The surface this antibody covered was a set of beta strands beside a helix, with exposed hydrophobic side chains on the helix and acidic residues in the loop beyond it. It belongs to a type II toxin-antitoxin system HicB family antitoxin from an Actinomycetes bacterium. All structures and outcomes here were computed, so they reflect a model's estimate of binding and no measurement.

Target sequence: MKEVFTAQALRDGKWWVVSIEGTGKTQGKTLREAKEMAVDMISLFHELDATDFEVELIPVLPIKLDKEVKAARAAIVDLELRQIRVAKKSRKAAQDLVQAAGLTGKDAAEVLGISAQRVSQLLRADG

Starting antibody Fv, numbered sequentially along each chain: VH: QVQLVESGGGLVQPGGSLRLSCAASGLTISKYPSNWVRQAPGKGLEWVSVIAYKDRTNYADSVKGRFTISRHNSKNTLYLEMNSLRPEDTAVYYCARYDSKYPPGFDVWGQGTTVTVSS VL: DIQLTQSPSSLSASVGDRVTITCQASQDIHIDVNWYQQKPGKAPKLLIYDTSKLHTGVPSRFSASGSGTDFTFTISSLQPEDIATYYCQHQNLKNPLVWTFGGGTKVEIK

Predicted starting complex, target first:
């Protein structure tokens, strides 16, 4: 299990100023560069190879913006989960309509309110 | 108990060379960024050079190309090879450990060794 | 690169006086500074780290604060043993293997 270091990135003009708990400060132009600089600094001052630890870089945002970002991220995750659930329900309904009730793919599509091509995709089975 | 002791200073003519040593006891030189910091007579502190993990080094612009930092880990000793010496290199040279953990800073210093570059 | 300018370069004060030293960074960035004491003929000694935190064993009469470009070091009641030159210092943000010291402030007793 790799050791994890926490670093906070504060926007200061065009730079991200990175504060690494127990190590010091550095900077980068982007969050990617800031993380790279944090990895390098930890390696130098804790005597670790870059492959032996991970850095959790946390951007510091104003409270209102932070809440907005967290809400947006939660909504993105919720959408992903809902998409999985819809795909499951659609596949089961298409299977029941065609395989159990004996409808054609065209009639199953009409009943489900989707394209016949989409019904064919949902019913695509091994051999 | 923790100690850094510098040696190798002396009087040298411009263009000459010296090698400074810093022997460590009570600490392991290879576990910390190890530094040379100098102080010209009547002047302030000037960072000179560092050697850190995997022998990564850096130098102040004023000494780049003329000074070489190194260490011998089994002897627990830090070195500074000084070539092409100039009168402005006249200073007391300290070795110093930088500790990045709490408290971060130059927390252990030697007593210094004096280098005088003069005709 | 950030330069550190200390003020004043020297001062004289009486025992018991409050002494204040400033260190000004050349740019307004989120840096921390350390403070060192160097007594005559001796190596420097770390007093204050991370702008305001006392190193172990440092008397409580020493304090420091600051942010942005302006950093202050204070001795609340000057003692004879506090005769020294005081330096601020920071670690370069672009290259963590580069350090810069301020020019120093010499403190003497009247």
């Amino acid at each position: 299990m790799k050791e994890v270091f926490t670093a906070q990135a504060l926007r200061d003009g065009k730079w991200w100023v990175v504060s690494i708990e127990g190590t010091g400060k550095t900077q980068g132009k982007t969050l990617r560069e800031a993380k790279e600089m944090a990895v390098d600094m930890i390696s130098l001052f804790h005597e670790l190879d870059a492959t032996d630890f991970e850095v959790e870089l946390i951007p510091v945002l104003p409270i209102k913006l932070d809440k907005e970002v967290k809400a947006a991220r939660a909504a993105i995750v919720d959408l992903e989960l809902r998409q999985i659930r819809v795909a499951k329900k659609s596949r089961k309904a298409a299977q029941d309509l065609v395989q159990a009730a004996g409808l054609t793919g065209k009639d199953a599509a009409e009943v489900l309110g989707i394209s016949a091509q989409r019904v064919s995709q949902l019913l695509r089975a091994d051999g | 108990q923790v100690q850094l002791v510098e040696s190798g200073g002396g009087l040298v003519q411009p263009g000459g060379s010296l090698r400074l040593s810093c022997a460590a006891s009570g600490l392991t030189i290879s576990k910390y960024p190890s530094n040379w910091v100098r102080q010209a007579p009547g002047k302030g502190l000037e960072w000179v050079s560092v050697i850190a993990y995997k022998d990564r080094t850096n130098y102040a612009d004023s000494v780049k190309g003329r000074f070489t930092i190194s260490r011998h880990n089994s002897k627990n000793t830090l070195y500074l090879e000084m070539n092409s010496l100039r009168p402005e290199d006249t200073a007391v040279y300290y070795c110093a450990r930088y500790d990045s953990k709490y408290p971060p800073g130059f927390d252990v210093w030697g007593q210094g060794t004096t280098v005088t570059v003069s005709s | 690169d950030i330069q550190l300018t200390q003020s004043p370069s020297s001062l004289s004060a009486s025992v018991g006086d409050r002494v204040t030293i400033t260190c000004q960074a050349s740019q307004d960035i989120h840096i921390d500074v350390n403070w060192y004491q160097q007594k005559p003929g001796k190596a420097p000694k770390l007093l204050i780290y991370d702008t305001s935190k006392l190193h172990t064993g440092v008397p409580s009469r020493f304090s420091a604060s600051g942010s942005g470009t302006d950093f202050t070091f204070t001795i609340s009641s000057l003692q004879p043993e506090d005769i020294a030159t005081y330096y601020c210092q920071h670690q370069n943000l672009k290259n963590p293997l580069v350090w810069t010291f301020g020019g120093g402030t010499k403190v003497e007793i009247k």

Initially, the light chain lay along the target's Lys25 to Gln27 strand, the heavy chain reached Asp40, Glu47 and Asp49, and both converged on Leu44 and Phe45. Each round modified the best design so far, the parent sequence.

The first round put histidine in place of heavy-chain Ser100, which touched target Thr23 and Phe45, and arginine in place of light-chain Ile29, which grazed target Asp12. Predicted binding was greatly improved, and both swaps were carried forward. His100 added a hydrogen bond to target His46, while Arg29 formed a salt bridge with Asp12, lay against Trp15 and hydrogen-bonded to Gln27. Arginine's reach and charge probably suited that acidic and aromatic corner, though either swap could have contributed.

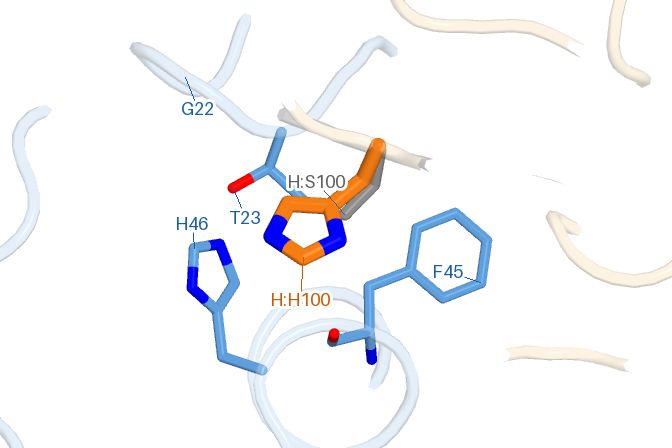
Histidine in place of heavy-chain Ser100 near target Thr23, Phe45 and His46, with the old side chain gray, the new one orange and the target blue. Only one of the repeated predictions is pictured each time, with dashes for its possible hydrogen bonds; some don't hold up in repeat predictions, and the text doesn't count them.

Next came lysine in place of heavy-chain Ser30, at the fringe of target Glu47, and phenylalanine in place of light-chain Leu97, which rested on target Leu44 and Phe45. The calculation disfavored the pair. Neither residue found new partners, and heavy-chain His100 lost its hydrogen bond to His46. The larger ring may have disturbed the fit.

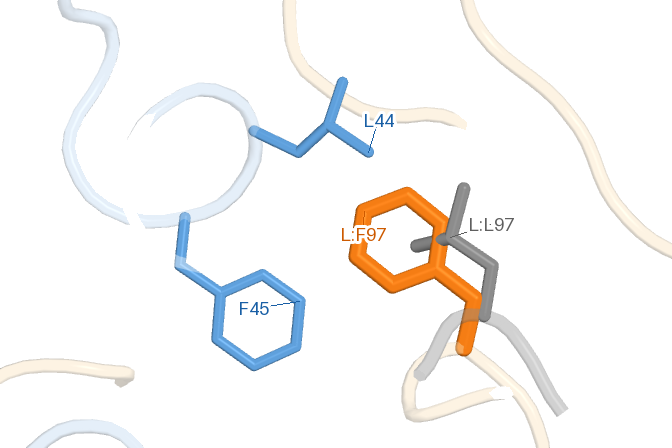
Phenylalanine in place of light-chain Leu97, beside target Leu44 and Phe45.

Round three tried lysine in place of light-chain Leu93 and serine in place of light-chain Lys94. Leu93 lay along target Lys25 to Gln27, bonding through its backbone, while Lys94 only brushed Gln27 and Met37. Predicted binding was far weaker, and the model could not place the antibody reliably. A positive charge beside target Lys25 was one plausible cause.

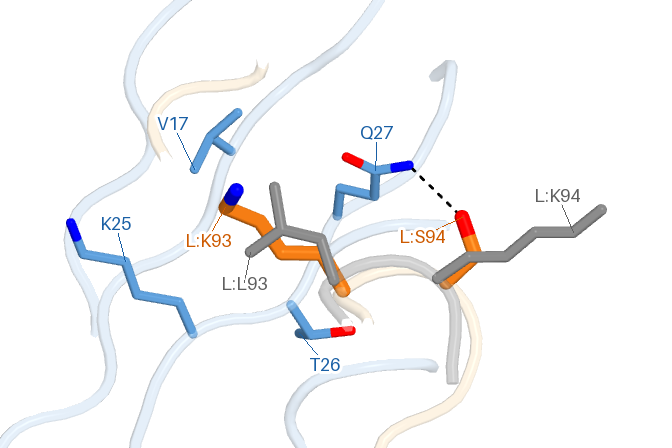
Lysine in place of light-chain Leu93 and serine in place of Lys94, near target Val17, Lys25, Thr26 and Gln27.

The fourth round used serine in place of light-chain Arg29, the partner of target Asp12, Trp15 and Gln27, and threonine in place of light-chain Leu93 on the strand. These swaps were expected to hurt. Thr93 kept the strand contacts and added a hydrogen bond to Gln27, but Ser29 hardly reached the target, making the loss of arginine's contacts the likelier explanation.

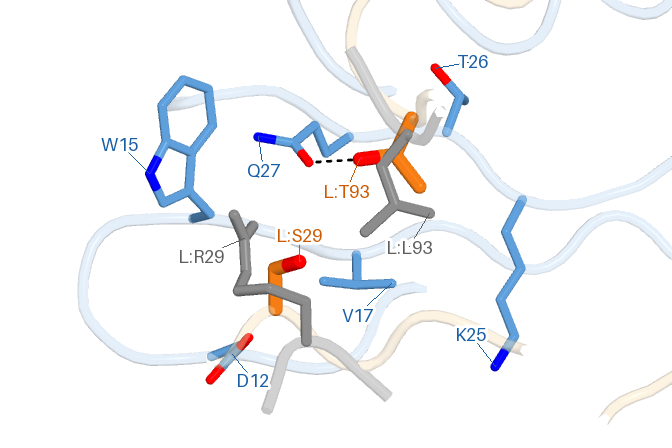
Threonine in place of light-chain Leu93 and serine in place of Arg29, near target Asp12, Trp15, Lys25 and Gln27.

Round five put asparagine in place of heavy-chain Lys31, which contacted target Glu47. The light chain received asparagine in place of Arg29, tryptophan in place of His30 and glutamine in place of Asp32, residues that together held target Leu10, Asp12, Trp15, Lys25 and Gln27. By the model, this variant was much less likely to bind. No dependable pose emerged, perhaps because the salt bridges to Asp12 and Lys25 were removed together.

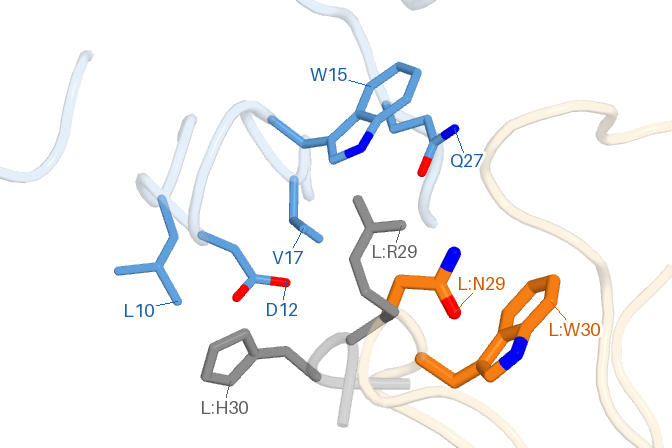
Tryptophan in place of light-chain His30 and asparagine in place of Arg29, overlaid on the parent's pose near target Leu10, Asp12 and Trp15.

In round six, the light chain took alanine in place of Gln91, loosely adjacent to target Lys25, Met41 and Phe45, and tyrosine in place of the strand-contacting Leu93. Predicted binding was sharply reduced. The placement was too uncertain to interpret, though tyrosine may have been too bulky against the strand.

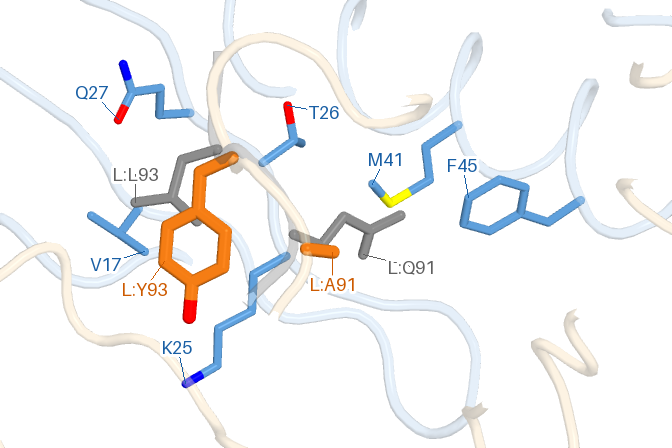
Tyrosine in place of light-chain Leu93 and alanine in place of Gln91, near target Lys25, Gln27, Met41 and Phe45.

The seventh round put isoleucine in place of heavy-chain Ala52, near target Leu44, and glutamine in place of heavy-chain Tyr53, which covered Leu44, Glu47 and Leu48 and hydrogen-bonded to Asp49. It added valine in place of light-chain Gln91 and threonine in place of light-chain Lys94, both marginal contacts. The calculation strongly disfavored the set and gave no trustworthy pose. Tyr53 had the most to lose, making it a reasonable suspect.

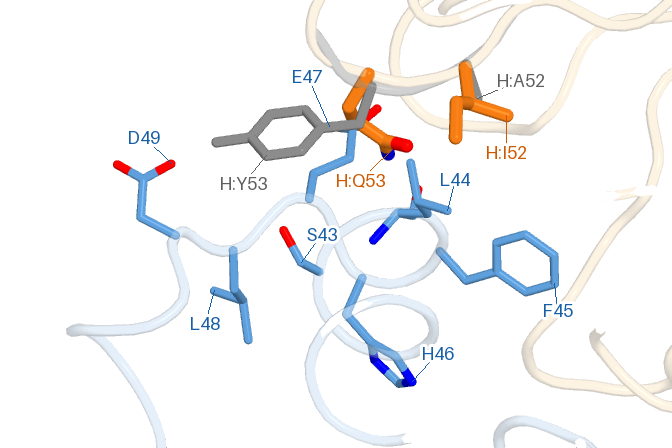
Glutamine in place of heavy-chain Tyr53 and isoleucine in place of Ala52, overlaid on the parent's pose near target Leu44, Glu47, Leu48 and Asp49.

Round eight paired arginine in place of heavy-chain Tyr98, which leaned on target Phe45, with leucine in place of light-chain His30, which touched target Leu10, Asp12 and Lys25. Predicted binding was stronger, and this became the parent sequence. Arg98 hydrogen-bonded to the backbone of target Gly22. Leu30 reached Val17 as well as Leu10 and bonded to Asp12 through its own backbone. Leucine plausibly suited those greasy strand residues, although the swaps were not tested separately.

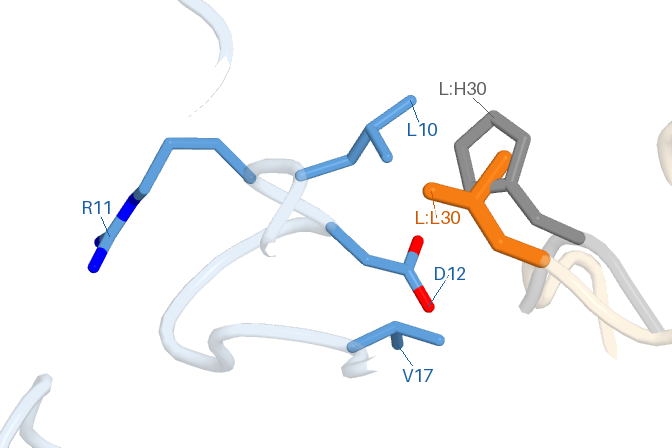
Leucine in place of light-chain His30, beside target Leu10, Asp12 and Val17.

The ninth round placed leucine in place of heavy-chain Tyr32, whose backbone bonded to target Glu47. In the light chain went leucine in place of Lys53, near target Glu21, asparagine in place of Leu93 on the strand, and arginine in place of the peripheral Lys94. Predicted binding dropped steeply. Arg94 gained Trp15 and Leu53 sat clear of the target. Asn93 kept its backbone bonds but lost contact with Val17 and Lys25, suggesting that side-chain packing mattered there too.

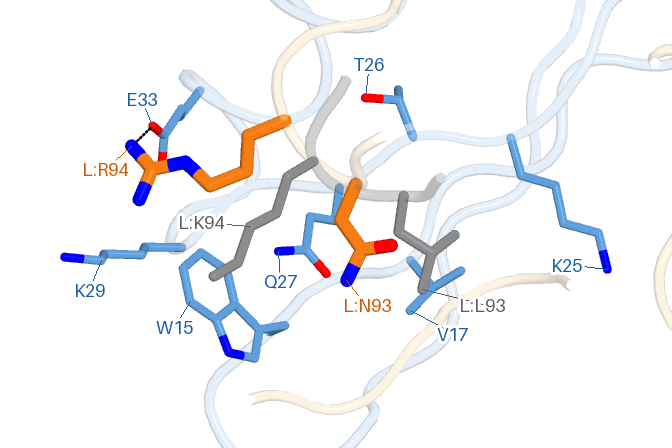
Asparagine in place of light-chain Leu93 and arginine in place of Lys94, near target Trp15, Val17, Lys25 and Gln27.

Round ten revisited asparagine in place of heavy-chain Lys31, now only skimming target Glu47, and serine in place of light-chain Lys94, skimming target Thr26, Gln27 and Met37. Predicted binding was essentially unchanged, and the parent sequence stayed. Ser94 hydrogen-bonded to Gln27, while Asn31 remained peripheral. This apparent tolerance pointed toward the accompanying swaps as the trouble in rounds three and five.

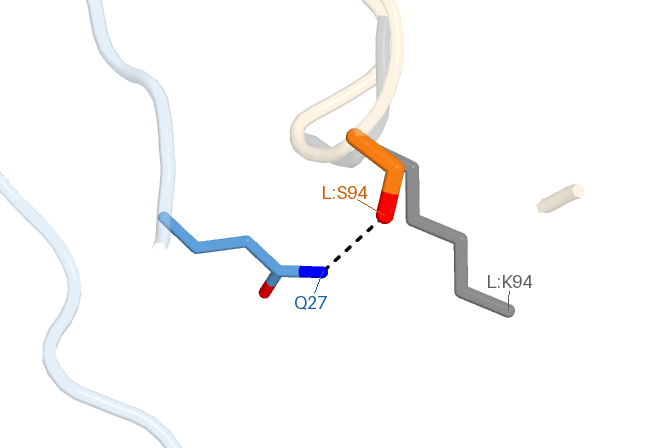
Serine in place of light-chain Lys94, beside target Gln27.

Round eleven introduced asparagine in place of heavy-chain Ser30 and phenylalanine in place of heavy-chain Tyr32, both by target Glu47. With them came glycine in place of light-chain Pro96 and glutamate in place of light-chain Leu97, which between them covered target Met41, Leu44 and Phe45. The combination was expected to hurt badly. The model found no convincing arrangement, possibly because a loosened loop now pressed a charge against hydrophobic residues.

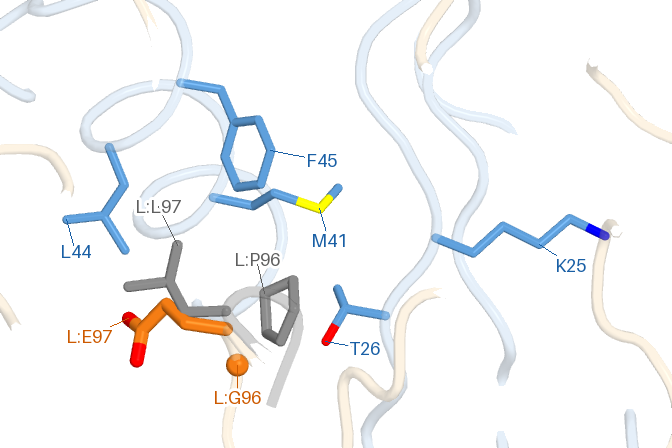
Glycine in place of light-chain Pro96 and glutamate in place of Leu97, overlaid on the parent's pose near target Met41, Leu44 and Phe45.

The twelfth round had alanine in place of heavy-chain Tyr53, which spanned the target's helix end and acidic loop, and tyrosine in place of light-chain Arg29, the partner of target Asp12. Predicted binding was much weaker. Ala53 still touched Leu44 and Glu47 but lost Ser43, Leu48 and Asp49, and Tyr29 made only glancing contact. Both edges of the interface appeared to loosen.

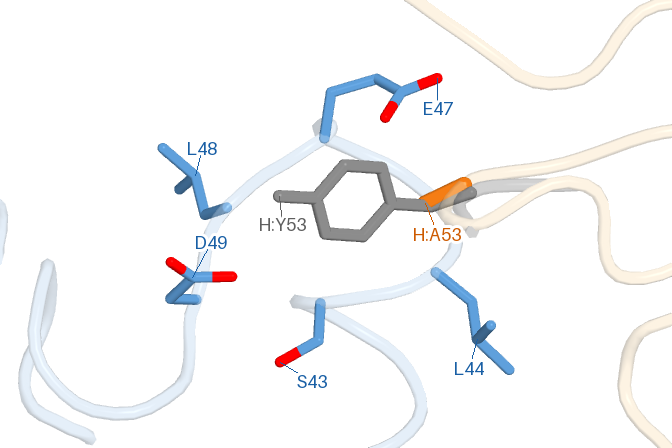
Alanine in place of heavy-chain Tyr53, near target Ser43, Leu44, Glu47, Leu48 and Asp49.

In round thirteen, the heavy chain took tyrosine in place of Pro33, isoleucine in place of Ala52 and leucine in place of Arg98, which touched target Phe45, Leu44 and Gly22 respectively. The light chain took phenylalanine in place of Leu93 on the strand. The model judged binding far less likely and could not settle on a pose. Crowding was possible, but no single swap could be blamed.

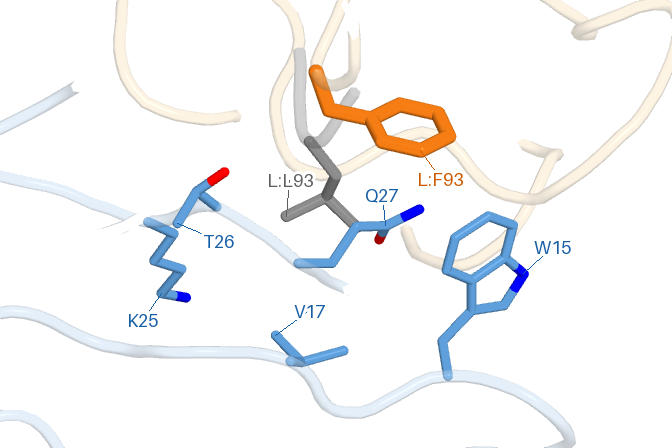
Phenylalanine in place of light-chain Leu93, near target Trp15, Val17, Lys25 and Gln27.

Round fourteen gave the heavy chain phenylalanine in place of Tyr32, alanine in place of Pro33 and serine in place of Tyr102, which contacted target Glu47, Phe45 and the Glu21–Gly22 loop respectively. It also put histidine in place of light-chain Asn92, just within reach of target Lys25. The calculation favored this variant, which became the parent sequence. Ala33 still met Phe45, while the other new residues made only faint contact. Heavy-chain Arg98 and His100 now touched Phe45, so the gain may have come indirectly, as the loops resettled.

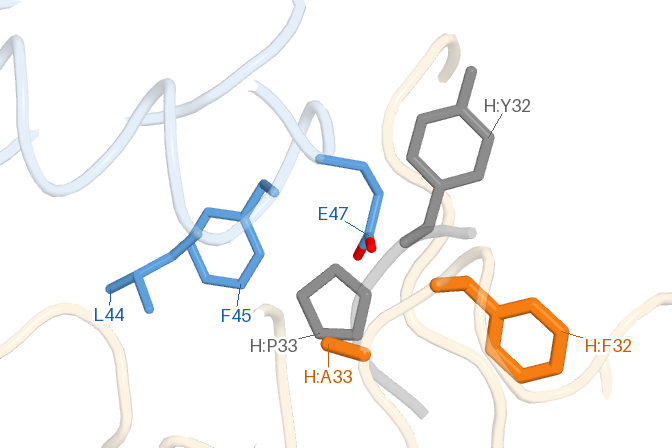
Alanine in place of heavy-chain Pro33 and phenylalanine in place of Tyr32, near target Leu44, Phe45 and Glu47.

The fifteenth round tried phenylalanine in place of heavy-chain Arg98, now touching target Phe45 and bonded to the Thr23 backbone, and histidine in place of light-chain Leu30, which covered target Leu10, Asp12 and Val17. Predicted binding was reduced. Phe98 made no lasting contact, and His30 kept the packing but lost the backbone bond to Asp12. Those missing hydrogen bonds may have explained the decline.

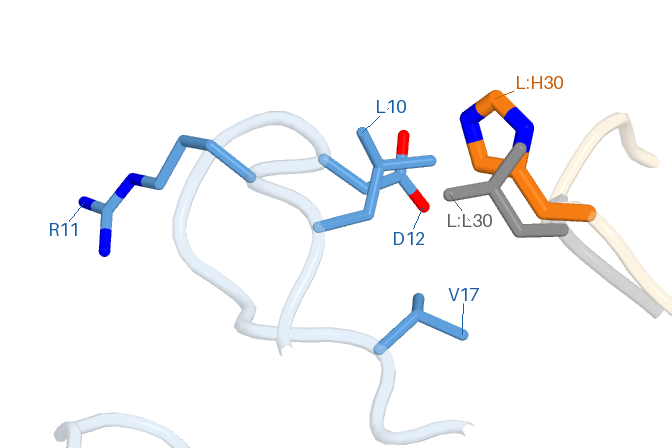
Histidine in place of light-chain Leu30, beside target Leu10, Asp12 and Val17.

Round sixteen put methionine in place of heavy-chain Ala52, near target Leu44. The light chain received leucine in place of the salt-bridging Arg29, tyrosine in place of Ile31, near target Lys25, and phenylalanine in place of Pro96, on target Met41. The set was heavily disfavored by the calculation. Met52 and Phe96 spread over more of the helix and Tyr31 stayed marginal, but Leu29 disengaged. Extra hydrophobic contact apparently could not offset losing arginine or reshaping the loop.

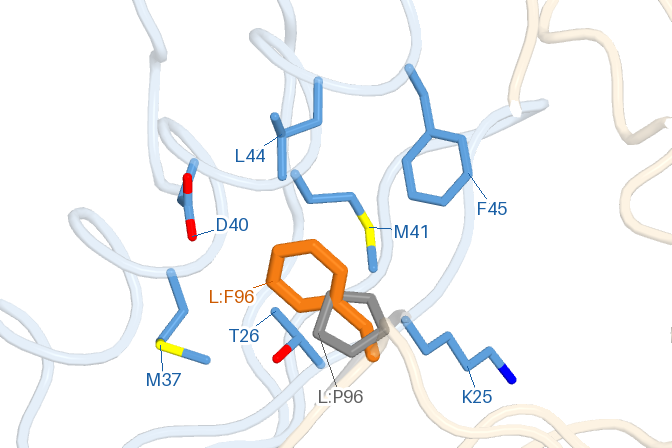
Phenylalanine in place of light-chain Pro96, near target Met37, Asp40, Met41, Leu44 and Phe45.

In round seventeen, the heavy chain took lysine in place of Ser30, near target Glu47, asparagine in place of Tyr53 at the helix end, and methionine in place of Pro104, near target Gly22 and Thr23. The light chain took serine in place of Pro96, on target Met41. Predicted binding fell a long way. Lys30 gained a salt bridge to Glu47, Met104 reached Thr23 and Gly24, and Ser96 kept Met41. However, Asn53 lost Leu48 and Asp49, and light-chain Leu93 lost its backbone pairing with Gln27, losses that probably outweighed the additions.

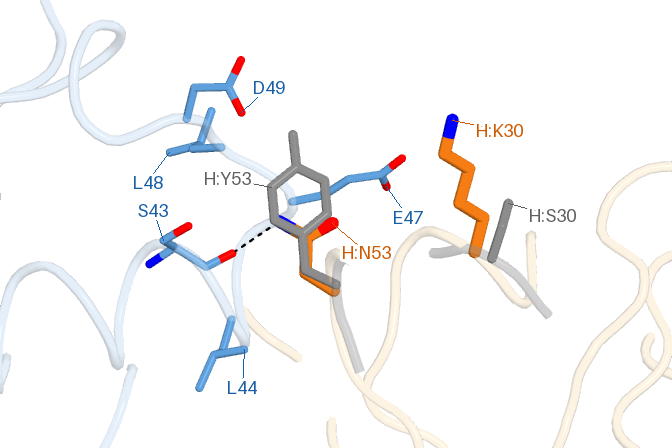
Asparagine in place of heavy-chain Tyr53 and lysine in place of Ser30, near target Ser43, Leu44, Glu47, Leu48 and Asp49.

The best design was that of round fourteen, which retained the swaps of rounds one and eight. Its interface was confidently modelled, and its predicted binding was far stronger than at the start.

Final sequence: VH: QVQLVESGGGLVQPGGSLRLSCAASGLTISKFASNWVRQAPGKGLEWVSVIAYKDRTNYADSVKGRFTISRHNSKNTLYLEMNSLRPEDTAVYYCARRDHKSPPGFDVWGQGTTVTVSS VL: DIQLTQSPSSLSASVGDRVTITCQASQDRLIDVNWYQQKPGKAPKLLIYDTSKLHTGVPSRFSASGSGTDFTFTISSLQPEDIATYYCQHQHLKNPLVWTFGGGTKVEIK

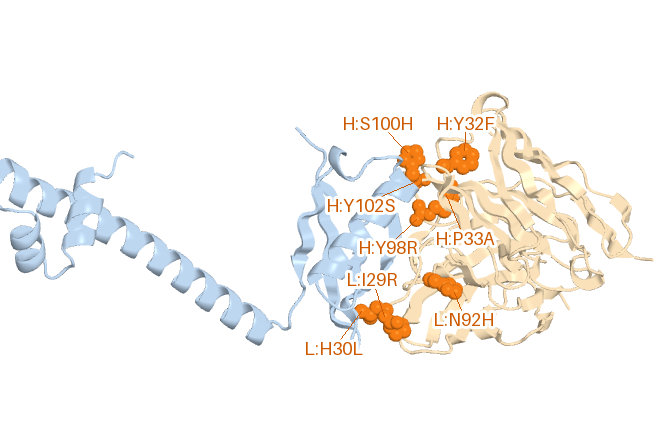
The final complex, with the target pale blue, the binder pale orange and side chains that differ from the start as orange spheres.

Overall, the predictions favored a hydrophobic center with well-matched edges, though grouped swaps left each position's role an inference. Target Met41, Leu44 and Phe45 suited light-chain Pro96, Leu97 and Trp99, with a small residue at heavy-chain 33 and polar Arg98 and His100 alongside. The strands suited leucines at light-chain 30 and 93, combining packing with backbone hydrogen bonds, and a long, positive arginine at light-chain 29 for target Asp12 and Trp15. At the helix end, the model preferred heavy-chain Tyr53, large enough to cover Leu48 and able to hydrogen-bond to Asp49. Salt bridges completed the rim, joining heavy-chain Lys54 and Arg56 to target Asp49 and Asp40, and light-chain Asp32 and Lys53 to target Lys25 and Glu21.

The calculation argued against replacing light-chain Arg29 or Pro96, shrinking heavy-chain Tyr53, putting aromatic, charged or small polar residues at light-chain 93, or adding bulk or charge at light-chain 97. New contacts elsewhere did not make up for losing these in any prediction.